# A minibinder against the strand face of Gar1

This site asks a binder to cover a hydrophobic patch while satisfying the polar groups around it. The target is the H/ACA RNA-protein complex protein Gar1 from the TACK group. Its strands display isoleucines and aromatic rings, bordered by serines, acidic side chains and exposed backbone. All structures and outcomes here are predictions from models, and none has been checked by experiment.

Target sequence: MQRLGKVISVSPSQNIIIEIKKPNKIGTIVVDENLKMVGKIFDIIGPTVSPYIIIKPTIKKPEKLVGEKVYSIISKKKRRKNNEQR

Starting minibinder, 92 residues: MNEVDRIERRIRYLAKKSGFIISYRLLELIRLAKKLENGDKESRKKYFKIFKETYKDAMEYLDVVKEGEKLVKELKRLVKKLFRIGERIINQ

Folding the sequences together gives this model.
Amino acid sequence: MQRLGKVISVSPSQNIIIEIKKPNKIGTIVVDENLKMVGKIFDIIGPTVSPYIIIKPTIKKPEKLVGEKVYSIISKKKRRKNNEQR
Amino acid sequence: MNEVDRIERRIRYLAKKSGFIISYRLLELIRLAKKLENGDKESRKKYFKIFKETYKDAMEYLDVVKEGEKLVKELKRLVKKLFRIGERIINQ
């Protein structure tokens, strides 16, 4: 679990907005401090050094997260794929 | 070179020059504009619905960015040009 940062706003379309210094992959699960899923990373935009992350929420009232810390669930390392079994 | 291709090149040039990450919505908008150009009348109606939704997202996400006011204004202008091209195609 990696800290993303604090939610800075909710967009007119109800997407959760975070400004972070490290990019994260689209589709990464985002959770609150209690490990409750709050959404998934949907898009990224802005300066390469400090991009904005757009999170599509899975909760009903994402505006309540403004000022709260959120975290990404980092994928498990992939097992080595064996091409010969296919 | 057609107008969609010129707009795409301009968007990519500005983003590269300025160290700016283009959203997936902007990239999808370009892709959908090309699909509208190459589609028949029935497919254009389907793609235009998605194109319009993608345009609204792209504009909203550009407004999220607080840095680079001149760059954001120019990107919004280019995105609006893409949308006008799509409108012209669907109204043929």

At the start, the binder loop around I21 makes backbone hydrogen bonds with target G46 and T48, and Y24 and R25 of helix 2 meet target D43. On helix 3, binder E60 reaches target S11 and S13, while Y61 lies against target I45 and I54. The following loop brings binder V65 and E67 up to target Y52.

Each round mutates the parent, the best binder so far.

## The loop at I21 and the polar rim

Round 1 combines I21V with E60Q and scores below the parent. Valine keeps the backbone hydrogen bond with target G46 and the packing against target I44 and T48, but no longer reaches target P51. Q60 still hydrogen-bonds to target S11 and S13, yet loses the glutamate's close packing along that stretch. Looser contact at either site could explain the drop.

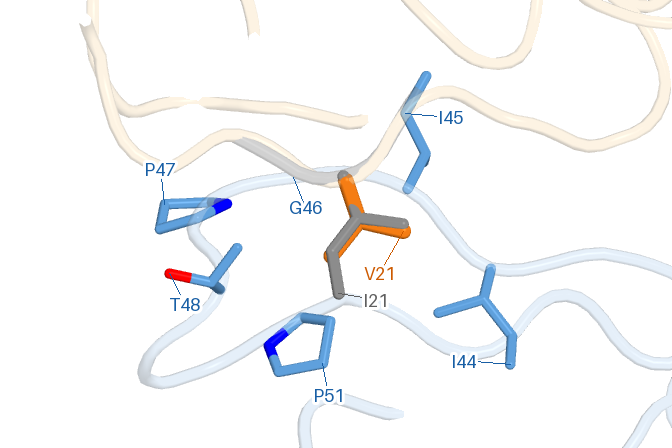
I21V near target I44, G46, T48 and P51, with the old side chain gray, the new one orange and target residues blue. Only one of the repeated predictions is pictured each time, with dashes for its possible hydrogen bonds; the text follows the consensus of the predictions, so the two can differ.

In round 2, Y24F, D57T and E60D score far below the parent. F24 makes the same contacts as the tyrosine, so the visible changes lie on helix 3. T57 gives up a glancing contact with target S13, the shorter D60 bonds to target S13 but no longer S11, and binder Y61 loses its hydrogen bond to target N15. A thinner polar network is the likely cost.

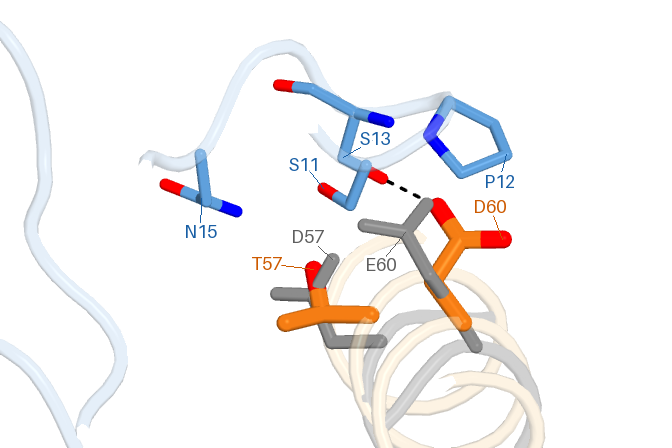
E60D and D57T beside target S11, P12, S13 and N15.

Round 3 pairs I21V with R25Y, which also scores far below the parent. Tyrosine cannot reproduce the arginine's salt bridge with target D43, and valine offers less surface than isoleucine. The binder cannot be placed reliably, however, so there are no new contacts against which to check either explanation.

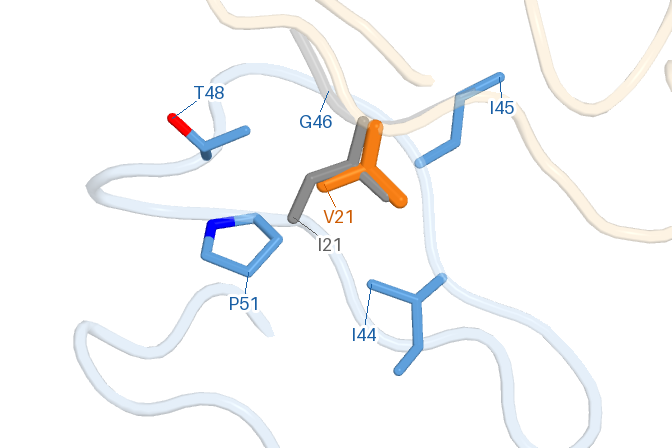
I21V with target I44, I45, G46, T48 and P51.

With R25E and E67K, round 4 scores above the parent, and both mutations are carried forward. Binder E67 contacts target Y52 but sits near the like-charged target E19; lysine trades that arrangement for a salt bridge with E19. Nearby, the backbone of binder K66 gains a hydrogen bond to target Y52, and V64 reaches target I54.

R25E does the reverse, replacing a salt bridge to target D43 with a close pair of negative charges, though its backbone bond survives. Binder Y61 also loses its bond to target N15. The gains around K67 plausibly outweigh these costs, but neither mutation is tested alone.

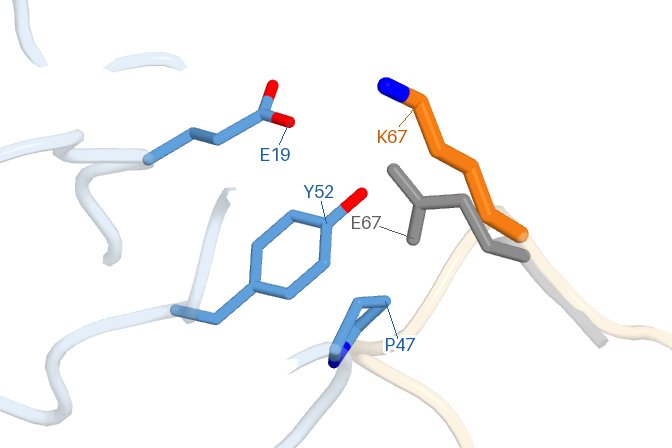
E67K beside target E19, P47 and Y52.

Round 5 introduces I21M and T54R and scores far below the new parent. Methionine keeps the isoleucine's partners, and position 54 on helix 3 stays clear of the target. Elsewhere, binder E25 slips off target F42 and V64 off target I54, changes that hardly account for so large a fall.

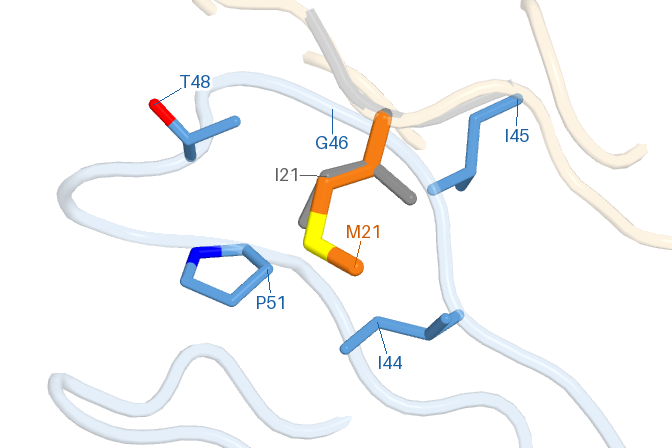
I21M among target I44, I45, G46, T48 and P51.

## Helix 3 and the hydrophobic patch

E60Q, V65M and R66K together score above the parent in round 6, and this design becomes the parent. Q60 gives up the glutamate's hydrogen bonds to target S11 and S13 for one to target S9, still resting against S11 and P12. M65 touches target I45, G46 and Y52 just as valine does, although its longer, flexible chain may fit them better. R66 keeps the backbone bond to target Y52.

Packing also changes elsewhere: binder K56 meets target P12, Y24 moves from target I26 to F42, and I21 exchanges target P51 for I45. No single mutation can take the credit. E60Q is also part of round 1, so any benefit from it may depend on its neighbours.

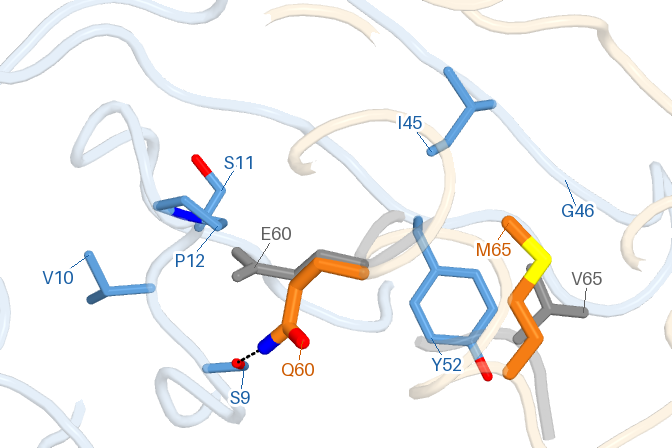
E60Q and V65M near target S9, S11, P12, I45 and Y52, with the old binder overlaid on the new pose.

Round 7, with E28Y, Y61M and R66K, scores far below this parent. M61 still covers target I17, I45 and I54, but lacks the hydroxyl to bond with target N15. K66 retains its backbone bond, and position 28 on helix 2 makes no lasting target contact as either residue. Tyrosine may suit position 61 because it serves both the isoleucine patch and its polar edge.

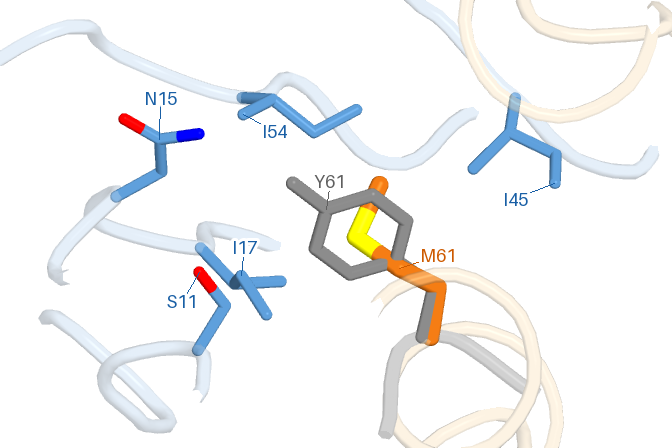
Y61M with target S11, N15, I17, I45 and I54.

In round 8, the G39A and Q60E design scores far below the parent. Glutamate returns to target S11 and S13 in place of S9, and the binder shifts, with F20 leaving target P47 and K56 leaving target P12. Restored hydrogen bonds thus need not improve a design. Position 39 lies in a loop outside the interface, where replacing a flexible glycine could also strain the fold.

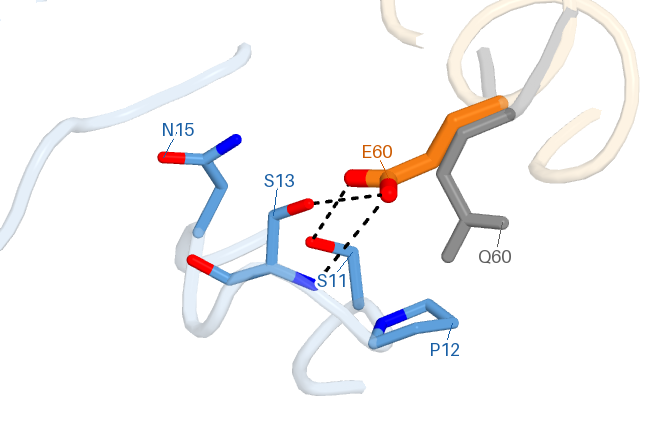
Q60E beside target S11, P12, S13 and N15, with the old binder overlaid on the new pose.

Round 9 brings E28Y, M65V and R66K, and scores far below the parent. Valine touches target P47 and Y52 but loses the methionine's hold on target I45 and G46. Y28 remains out of contact and K66 keeps the backbone bond. Binder F20 and L62 now reach target I45, apparently without making up the difference.

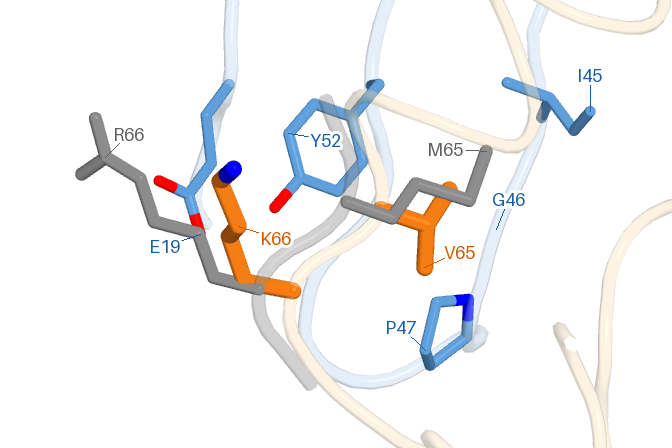
M65V and R66K near target E19, I45, G46, P47 and Y52.

T54V with Q60E scores far below the parent in round 10. In the parent, T54 has no stable target partner and Q60 bonds to target S9; the variant yields no dependable complex to compare. Taken with round 8, this suggests that neutral glutamine suits this background, though each reversion has a companion mutation.

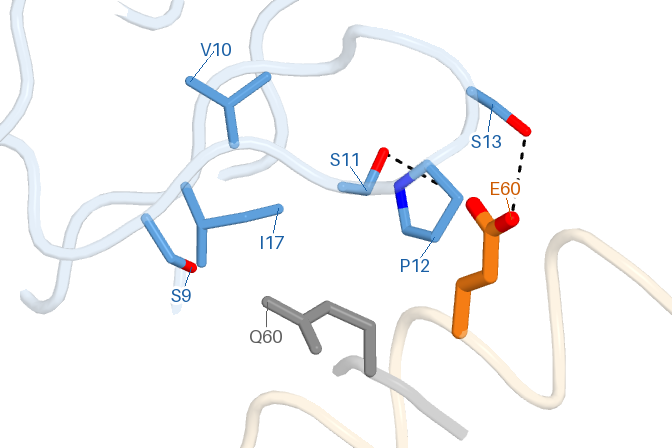
Q60E with target S9, V10, S11, P12, S13 and I17.

Round 11 changes two helix 3 residues, Y61M and V64A, and the result scores far below the parent. The mutations remove the hydroxyl that meets target N15 and trim the side chain resting on target I8. That may leave the helix poorly anchored, but the modelled placement is too uncertain to tell.

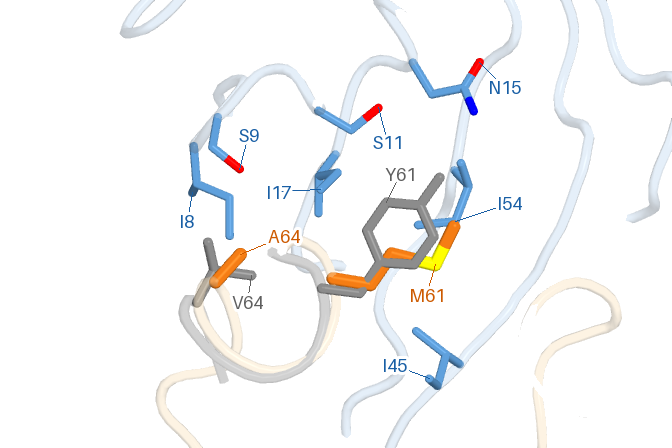
Y61M and V64A with target I8, N15, I17, I45 and I54.

For round 12, E37L accompanies Y61M, and the pair scores far below the parent. Position 37 on helix 2 engages the target neither before nor after. M61 retains target I45 and I54 while losing both I17 and the bond to N15. The shared loss of that bond here and in round 7 strengthens the case for tyrosine.

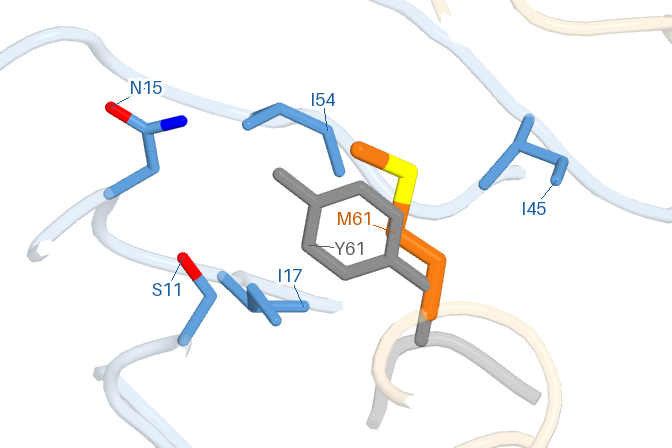
Y61M beside target S11, N15, I17, I45 and I54.

## The loop after helix 3 and the start of helix 2

Round 13 tries E28Y and M65V, scoring far below the parent. Valine again sits on target P47 and Y52, away from I45 and G46, and binder D57 loses a hydrogen bond to target S11. Since R66 is retained, a large drop like that of round 9 does not require R66K. Y28 has no steady partner, but an indirect effect remains possible.

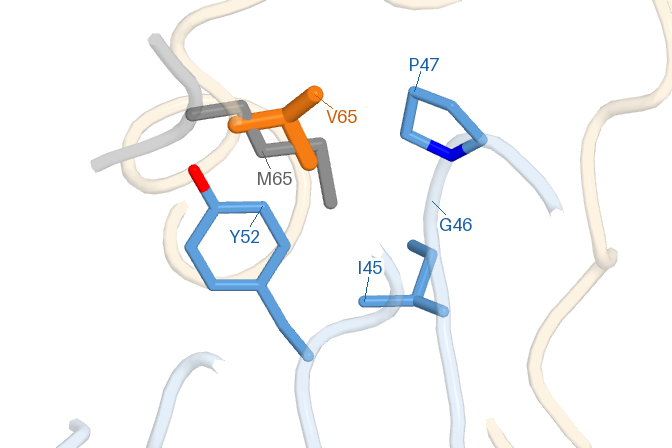
M65V against target I45, G46, P47 and Y52.

The round 14 design, carrying G19N, Y24E and M65V, scores far below the parent. N19 keeps only part of the glycine's hydrogen bonding with target T48. E24 loses the ring's contact with target F42 and brings an acid against target D43, while V65 touches only target Y52. Any of these could contribute.

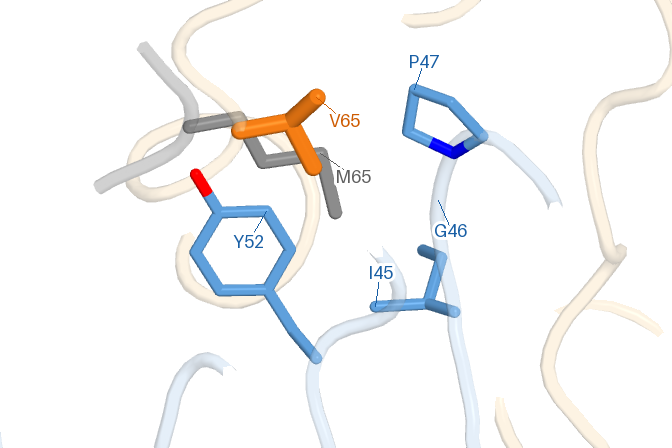
M65V near target I45, G46, P47 and Y52.

In round 15, Y24E, M65V and R66K score far below the parent. Here valine keeps target I45 and Y52 and loses only G46, so losing I45 cannot explain every M65V result. E24 and K66 preserve their backbone bonds, but position 24 again loses target F42, and binder V64 moves from target I8 to I17.

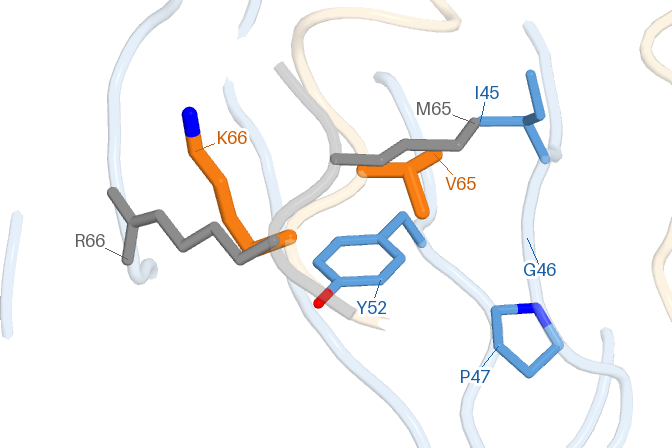
M65V and R66K beside target I45, G46, P47 and Y52, with the old binder overlaid on the new pose.

Round 16 combines Y24E with E28Y and scores far below the parent, even with M65 intact. E24 holds the backbone bond to target D43 but leaves target F42, and Y28 adds no lasting contact. Replacing an aromatic ring with a negative charge near an aspartate is a plausible cause, though E28Y cannot be excluded.

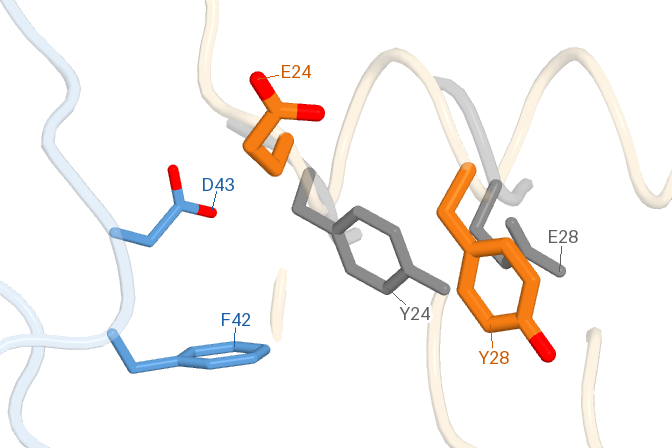
Y24E and E28Y with target F42 and D43.

## The interface as a whole

The best design comes from round 6. It carries R25E, E60Q, V65M, K66R and E67K, scores above the start, and has a confidently predicted interface.

Final sequence: MNEVDRIERRIRYLAKKSGFIISYELLELIRLAKKLENGDKESRKKYFKIFKETYKDAMQYLDVMRKGEKLVKELKRLVKKLFRIGERIINQ

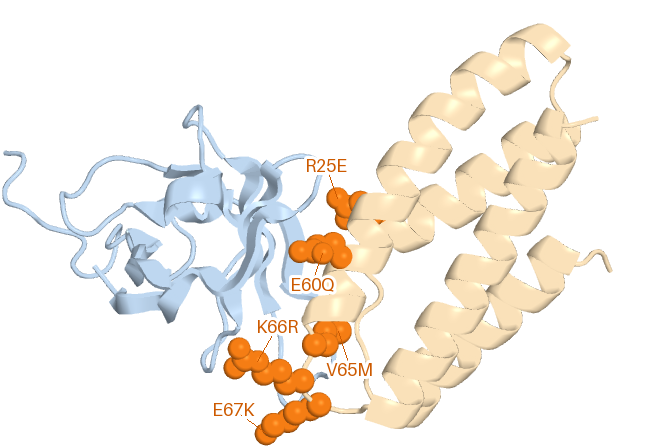
The whole final complex, with the target pale blue, the binder pale orange and side chains that differ from the start as orange spheres.

The predictions favor a binder that covers the hydrophobic patch and pins its edges with backbone hydrogen bonds, from binder G19, I21, Y24 and R66 to target T48, G46, D43 and Y52, respectively. The preferred side chains, inferred from combined mutations, are isoleucine at 21, an aromatic ring at 24 beside target F42, tyrosine at 61 spanning the isoleucines and target N15, valine at 64, and a long hydrophobic chain at 65.

At the rim, they favor binder D57 and Q60 facing the target serines, and lysine over glutamate at 67. The case for particular charge pairs is weaker: in the final model K67 rests on target S50 without its earlier salt bridge, and E25 is tolerated near target D43. The changes to avoid, by these predictions, are an acid at 24 or 60, methionine at 61 and smaller side chains at 21, 64 or 65. Mutations outside the interface appear only in designs scoring far below their parent, so they should not be assumed harmless.